Engineer: The binder covers a largely helical surface, where acidic side chains flank a hydrophobic patch, on the UPF0435 protein SAMN05421781_0225 from Bacillaceae.

The target sequence is: MSLEQANRDNLDYMITDLQKKLQIVNVSVMKPEHFDVDQYHEIKEIYDMVDSKNNISVSEMQAIVSELGHLRKG

The starting nanobody, numbered sequentially rather than by an antibody scheme, is: EVQLVESGGGVVQPGGSLRLSCAASGFRFFIFRMYWYRQAAGIERELIATIDHRGITEYVDSVKGRFTISRDNSENTMYLQMNSLRAEDTGLYYCARRKGISPDDMYWGQGTLVTVSS

This is the structural model for those sequences.
């Protein structure tokens, strides 16, 4: 799947896959609808960084979740 | 808020060297690709170098072999080492991070002036 095009479907995929990769138990705090397509590049930067790593430390995970929290709407 | 502050600019003779710094705050620096741009008087800003979260670098042809971009994630700082400077390298140097969907939609610093003059 190519994530090069900035669209709703690709954004939804990245958020959903991030939930899995970050082992988020309470998905209500990070749903695809909480993010706007105009945030695509910032979300993709986070996604690509997470996707490139085999292991994410606890401190890295906390920083990633914090950054996603700053980007979510409302 | 996202803030980027460049420093290290100055006046140098042709063939000289300068090292620029970009201090970042207001975001988790280690996550993001960072960019150096420059702008000579009367022309648009041009991308010159970029570095991703892994430290993988890319350069435009006009600076390859002369400029080196690097980052120190523990200090939230990006650097540009500029060697073998030429008169055409004169300009304002900006660090940047992508903000929105358009490539032109960036967080910018205020810039640091580099003057290469004999």
């Amino acid at each position: 799947m190519s994530l090069e095009q900035a669209n709703r479907d690709n954004l939804d995929y990245m958020i959903t896959d991030l939930q899995k990769k970050l082992q988020i138990v309470n998905v209500s705090v990070m749903k695809p609808e909480h993010f706007d397509v105009d945030q695509y590049h910032e979300i993709k930067e986070i996604y690509d960084m997470v996707d490139s790593k085999n292991n994410i430390s606890v401190s890295e995970m906390q920083a990633i979740v914090s950054e996603l929290g700053h980007l979510r709407k409302g | 808020e996202v803030q980027l502050v460049e420093s290290g600019g100055g006046v140098v003779q042709p063939g000289g060297s300068l090292r620029l710094s970009c201090a970042a705050s207001g975001f988790r620096f280690f996550i993001f690709r960072m960019y150096w741009y420059r702008q000579a008087a009367g022309i648009e800003r041009e991308l010159i170098a970029t570095i991703d979260h892994r430290g993988i670098t890319e350069y435009v042809d006009s600076v390859k072999g002369r400029f080196t971009i690097s980052r120190d994630n523990s200090e939230n700082t990006m650097y540009l080492q500029m060697n073998s400077l030429r008169a055409e390298d004169t300009g304002l140097y900006y660090c940047a991070r992508r903000k929105g969907i358009s490539p032109d939609d960036m967080y910018w610093g205020q810039g640091t002036l580099v003057t290469v003059s004999s």

How do they meet?

Analyst: The structures and binding effects here are all computed, reflecting a prediction model's assessment of the interface rather than any measurement. The binder's CDR1 lays Phe30 and Ile31 over the patch formed by target Ile46, Met49, Ala63 and Ile64. In CDR2, His53 hydrogen-bonds to target Ser52, and in CDR3, Arg97 forms a salt bridge with target Glu42.

Engineer: The first step combines Arg28Trp, His53Ile and Gly100Leu, one in each binder loop. What happens?

Analyst: The predicted loss is large. Originally, Arg28 lies against target Ala63 and Glu67, His53 meets target Met49 and Ser52, and Gly100 grazes target Asp38 and His41. The variant cannot be placed reliably. These hydrophobic replacements may suit the polar neighbours poorly, but none can be blamed individually.

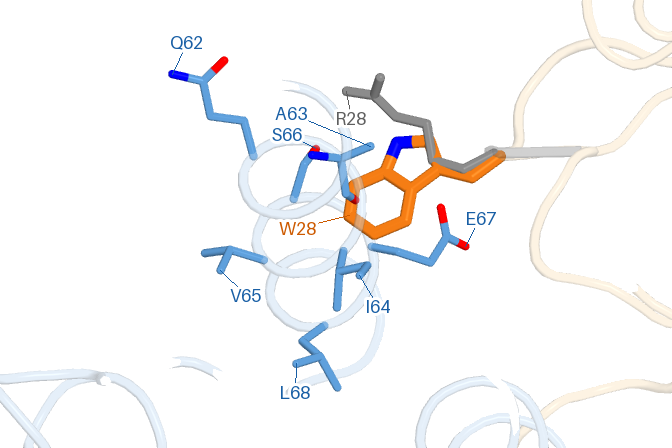
Arg28Trp overlaid on the earlier pose near target Ala63 and Glu67, with the old side chain gray, the new one orange and target residues blue. Each close-up shows one of several predicted models, with close polar atoms joined by dashes; the text counts only contacts that most of the models share.

Engineer: What about Phe32Tyr in CDR1?

Analyst: It is predicted to be neutral. Either ring rests on target Glu45 and Glu67. Tyrosine adds a hydrogen bond to that Glu67, and binder Arg97 gains packing against target Glu42, yet the starting design remains the current lead.

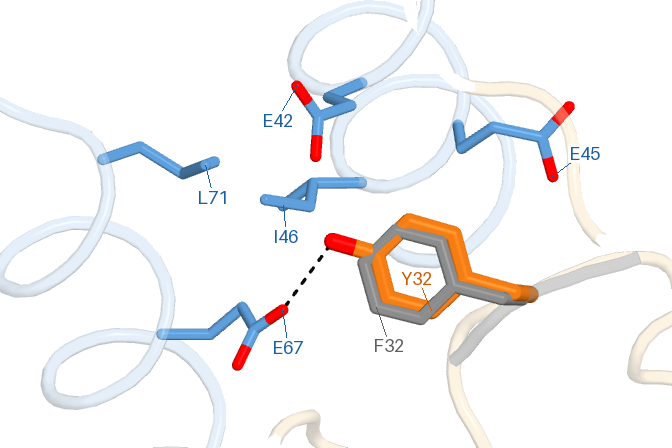
Phe32Tyr beside target Glu42, Glu45 and Glu67.

Engineer: And Ile31Lys, next door?

Analyst: Predicted affinity is much lower. Ile31 nestles against target Ile46, Met49, Ile64 and Glu67, whereas lysine yields no dependable arrangement. Despite the acids nearby, burying a charge among those hydrophobic side chains is probably costly.

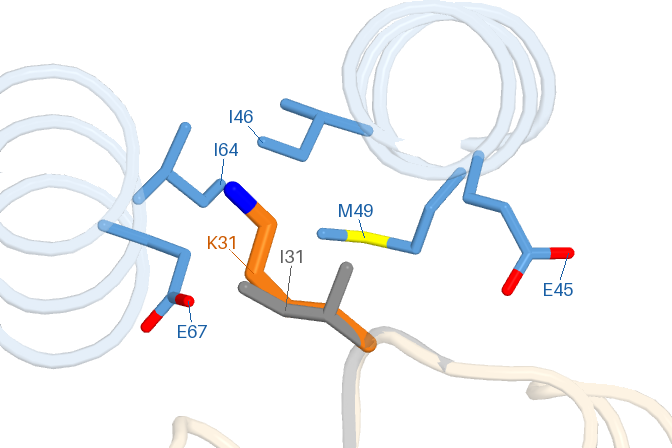
Ile31Lys overlaid on the earlier pose, with target Ile46, Met49 and Ile64.

Engineer: How do Phe30Asn and Arg33Asn in CDR1 fare together with His53Trp in CDR2?

Analyst: They are predicted to be strongly deleterious. In the current lead, Phe30 covers target Glu60 and Ala63, the Arg33 backbone bonds to target Glu45, and His53 bonds to target Ser52. The new contacts are uncertain. Lost hydrophobic cover or crowding by tryptophan could contribute, but this step cannot separate them.

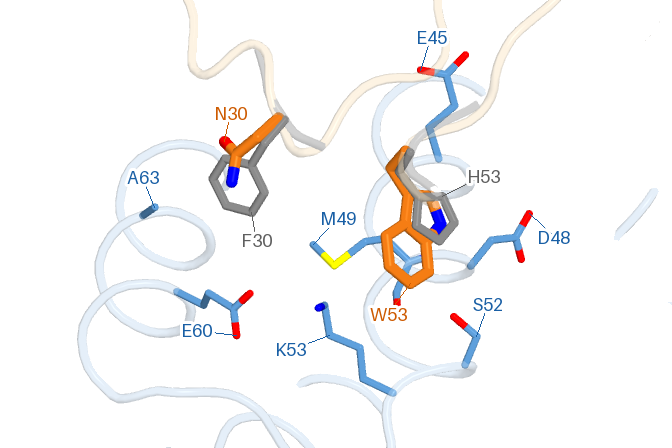
His53Trp and Phe30Asn with target Met49, Ser52, Glu60 and Ala63.

Engineer: What does Arg33Asp do alone?

Analyst: The modelled interaction gets weaker. Arg33 hydrogen-bonds through its backbone to target Glu45, while the aspartate variant has no clear placement. An acid so near that glutamate plausibly causes repulsion.

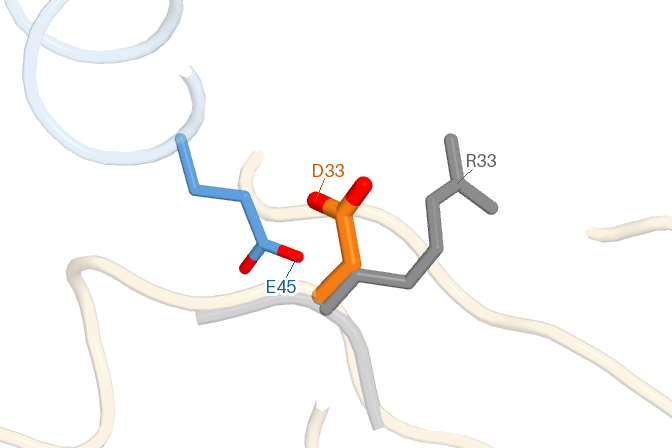
Arg33Asp beside target Glu45.

Engineer: How does Phe32Asn compare with the current lead?

Analyst: It is predicted to be very harmful. The phenyl ring spans target Glu45 and Glu67, and with asparagine no trustworthy complex emerges. The shorter side chain may lack the reach and bulk to fill that space.

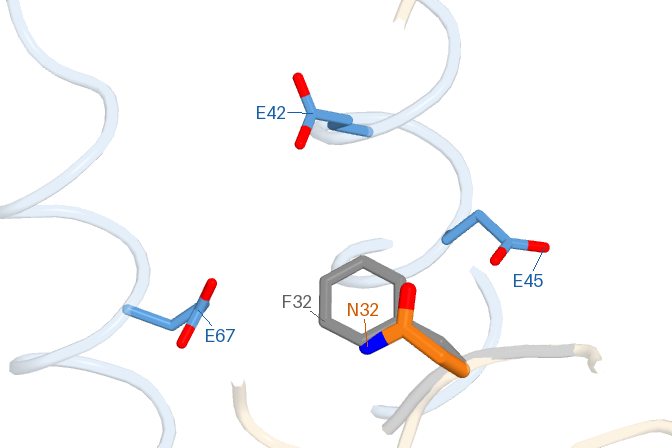
Phe32Asn overlaid on the earlier pose, among target Glu42, Glu45 and Glu67.

Engineer: Suppose the mutation is Arg33Gly?

Analyst: That is predicted to be harmless, though the current lead stays. Glycine keeps the backbone hydrogen bond to target Glu45, and binder Ile101 picks up target Val37. The arginine side chain thus seems dispensable, suggesting that aspartate's problem lies in what it adds.

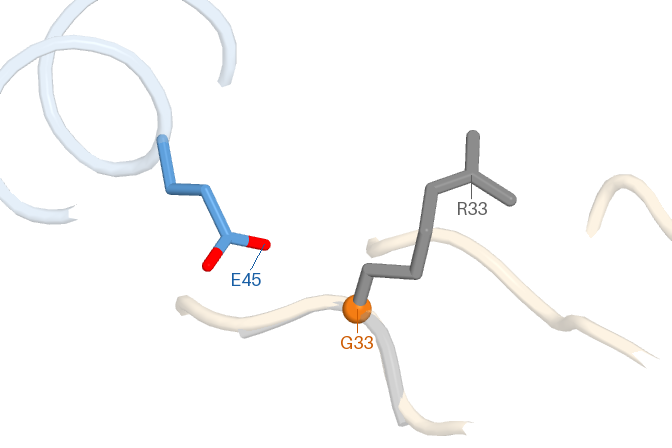
Arg33Gly next to target Glu45.

Engineer: What comes of His53Val in CDR2?

Analyst: A large predicted loss. Histidine both leans on target Met49 and hydrogen-bonds to target Ser52. The variant's geometry is unresolved, but valine is shorter and its side chain cannot hydrogen-bond, which may explain the drop.

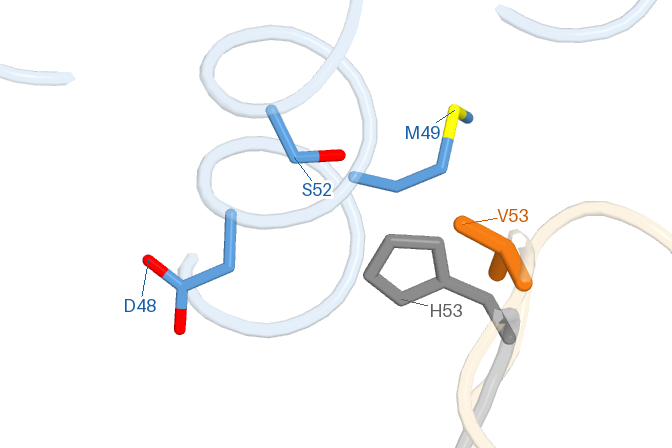
His53Val with target Asp48, Met49 and Ser52.

Engineer: The next step combines Arg28Pro, Arg54Gln and Ile101Glu, one in each loop. What happens?

Analyst: The combination is predicted to be beneficial and becomes the current lead. Pro28 still touches target Glu67, but gives up arginine's backbone hydrogen bond to it and the contact with target Ala63. Gln54 brushes target Ser52, where Arg54 has no lasting partner. Glu101 keeps isoleucine's packing on target Ala6 and adds a hydrogen bond to the target His41 backbone. Meanwhile, binder Ile31 and Phe32 leave target Glu67, and binder Arg98 loses its hydrogen bond to target His41. This step alone cannot assign the credit.

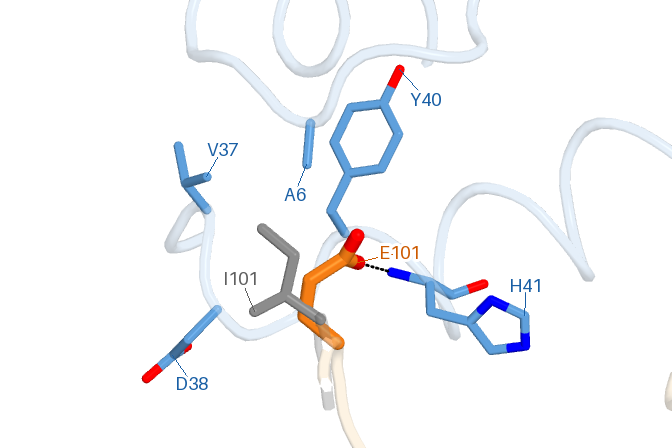
Ile101Glu near target Ala6, Asp38 and His41.

Engineer: What if Pro28Arg reverses just the CDR1 mutation?

Analyst: Predicted affinity is far lower, so proline stays. Arginine recovers target Ala63 and its backbone bond to target Glu67, and binder Ile31 and Phe32 return to that glutamate. The contacts therefore don't explain the loss. Proline matters in this background, perhaps because its ring restricts the loop to a favorable shape.

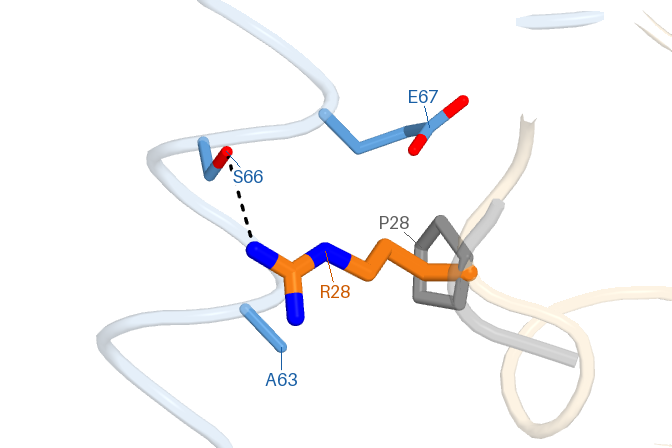
Pro28Arg with target Ala63, Ser66 and Glu67.

Engineer: And Phe32Arg in CDR1?

Analyst: The modelled interaction is about unchanged, and the mutation is not kept. Phenylalanine now rests only on target Glu45. Arginine forms salt bridges with target Glu45 and Glu67, and lies along target Glu42, bonding to its backbone. The cost of desolvating and ordering a flexible, charged chain may cancel those attractions. An aromatic ring appears optional here.

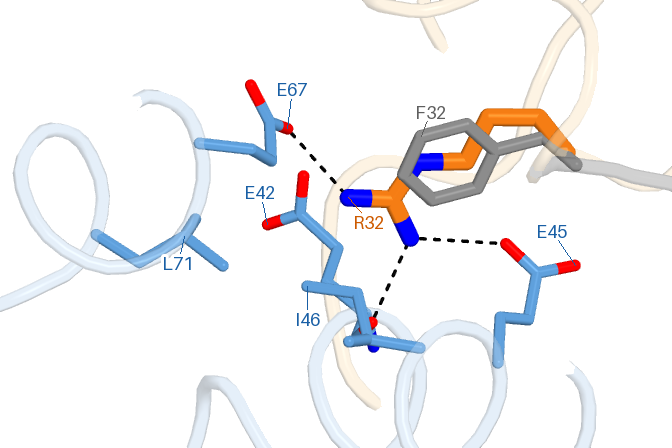
Phe32Arg among target Glu42, Glu45 and Glu67.

Engineer: Over in CDR3, what does Arg98Glu do?

Analyst: It is predicted to be highly deleterious. Arg98 sits against target His41, and the glutamate variant finds no convincing fit. Reversing the charge probably brings repulsion from nearby target Glu45, and may sacrifice the histidine contact too.

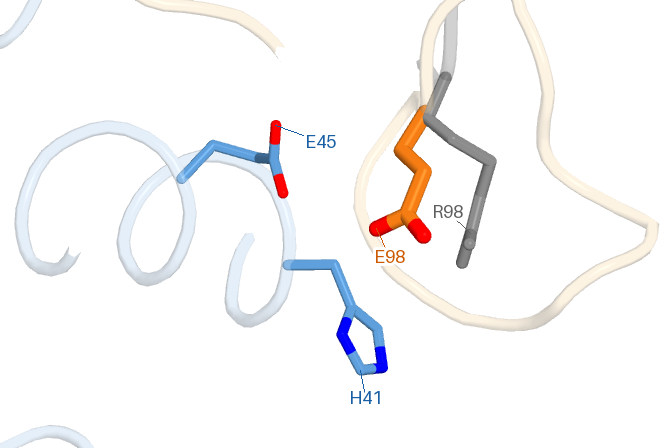
Arg98Glu beside target His41 and Glu45.

Engineer: How does Phe32Tyr fare on the current lead?

Analyst: This time it brings a predicted gain and is carried forward. Where phenylalanine meets only target Glu45, tyrosine also reaches target Glu42 and Glu67, hydrogen-bonding to the latter. Its hydroxyl may be worth more now because it restores a link to that glutamate, which phenylalanine already touches in the starting design. A mutation's value can depend on the rest of the binder.

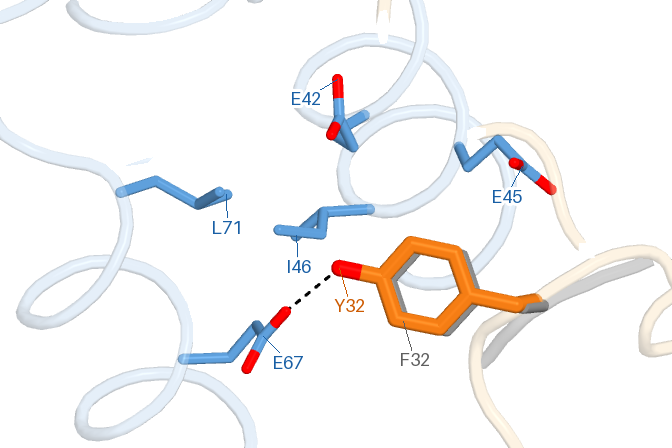
Phe32Tyr with target Glu42, Glu45 and Glu67.

Engineer: What about Pro28Arg, Phe30Gln and Tyr32Asn together, all in CDR1?

Analyst: The modelled interaction gets much weaker. Beforehand, Pro28 touches target Glu67, Phe30 covers target Met49, Glu60 and Ala63, and Tyr32 lies among the target glutamates. Afterwards, the binder's position is uncertain. Arginine at 28 and asparagine at 32 each bring predicted losses alone in earlier backgrounds, so glutamine's share is unknown.

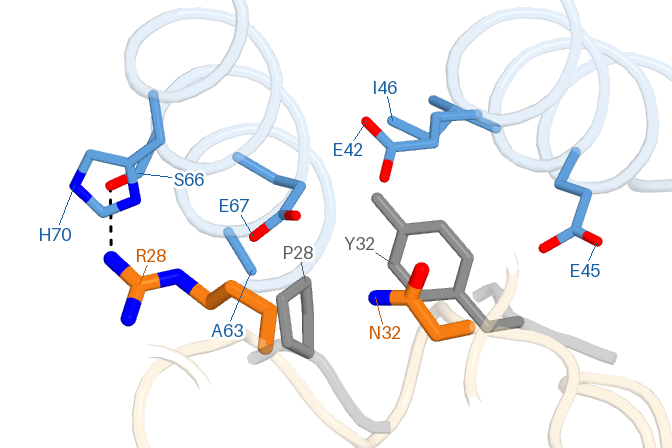
Pro28Arg and Tyr32Asn near target Glu42, Glu45, Ala63 and Glu67.

Engineer: What follows from Met106Ala in CDR3?

Analyst: Predicted affinity is higher, making this the current lead. Neither side chain has a steady contact with the target, and binder Glu101 loses a backbone-to-backbone hydrogen bond with target Asp38, so the contacts offer no explanation. A smaller residue might let the loop settle differently.

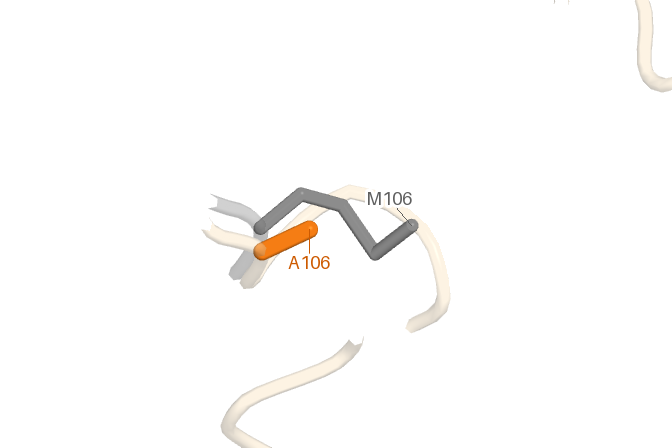
Met106Ala, with no target residue close enough to be drawn.

Engineer: Back in CDR1, how does Phe30Glu do?

Analyst: It is predicted to be severely harmful. Phe30 now lies across target Met49, Glu60, Ala63 and Ile64, while the variant cannot be positioned with confidence. Glutamate would put a charge on a mostly nonpolar patch and beside another acid, both likely penalties.

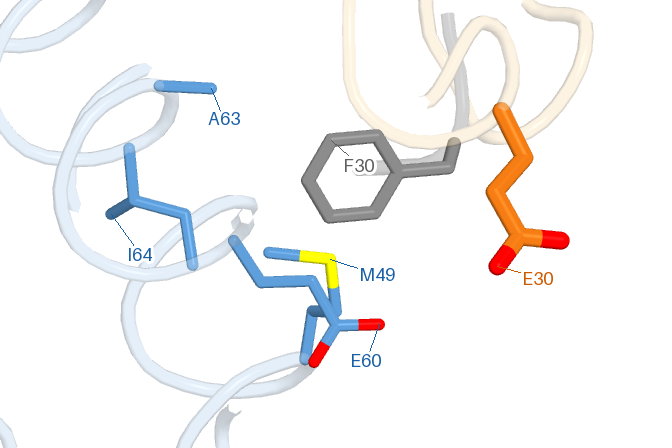
Phe30Glu with target Met49, Glu60, Ala63 and Ile64.

Engineer: And Phe30Tyr?

Analyst: The predicted loss is large, so phenylalanine stays. Snug packing gives way to glancing contact with target Met49, Glu60 and Ala63, and binder Ile31 loses target Ile64. The site seems to have no room or suitable partner for the added hydroxyl, in contrast to binder position 32.

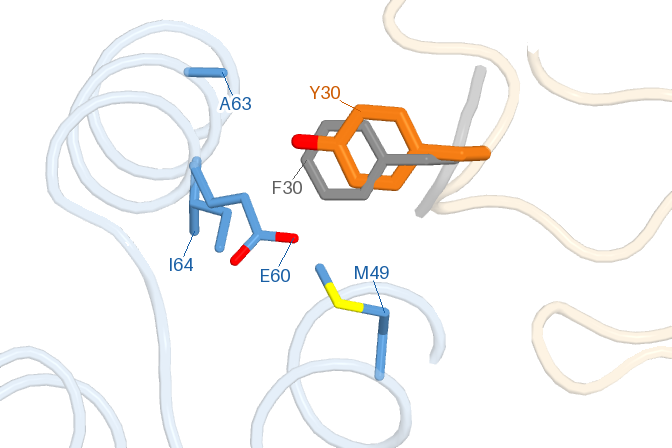
Phe30Tyr beside target Met49, Glu60, Ala63 and Ile64.

Engineer: Where does that leave the design?

Analyst: The best overall carries Arg28Pro, Phe32Tyr, Arg54Gln, Ile101Glu and Met106Ala. Its modelled interaction is much stronger than the starting design's, with moderate confidence in the predicted interface.

Its sequence is: EVQLVESGGGVVQPGGSLRLSCAASGFPFFIYRMYWYRQAAGIERELIATIDHQGITEYVDSVKGRFTISRDNSENTMYLQMNSLRAEDTGLYYCARRKGESPDDAYWGQGTLVTVSS

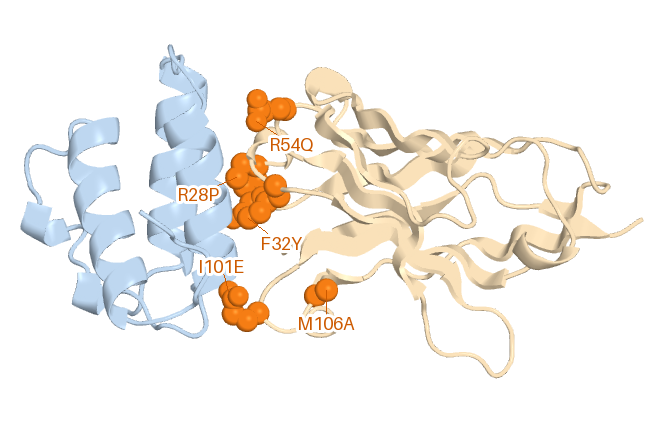
The whole final complex, with the target pale blue, the binder pale orange and side chains that differ from the start as orange spheres.

Engineer: What does this target want from a binder?

Analyst: The predictions favor a hydrophobic centre, with binder Phe30 and Ile31 covering target Ile46, Met49, Ala63 and Ile64. Beside it, they favor proline at binder position 28 and a large side chain at 32, preferably a tyrosine that hydrogen-bonds to target Glu67.

Around that centre, the favored design keeps binder His53 on target Met49 and Ser52, binder Arg98 on target His41, and binder Arg97 paired with target Glu42, although no step varies that pair. Binder position 33 contributes through its backbone and tolerates glycine. Binder Ala106 appears to help indirectly, while the separate value of Gln54 and Glu101 is unknown.

On the binder, the predictions argue against glutamate or even tyrosine at 30, lysine at 31, a short asparagine at 32, valine at 53 and a return to arginine at 28. They also disfavor acids at 33 and 98, where the binder approaches the target's own glutamates.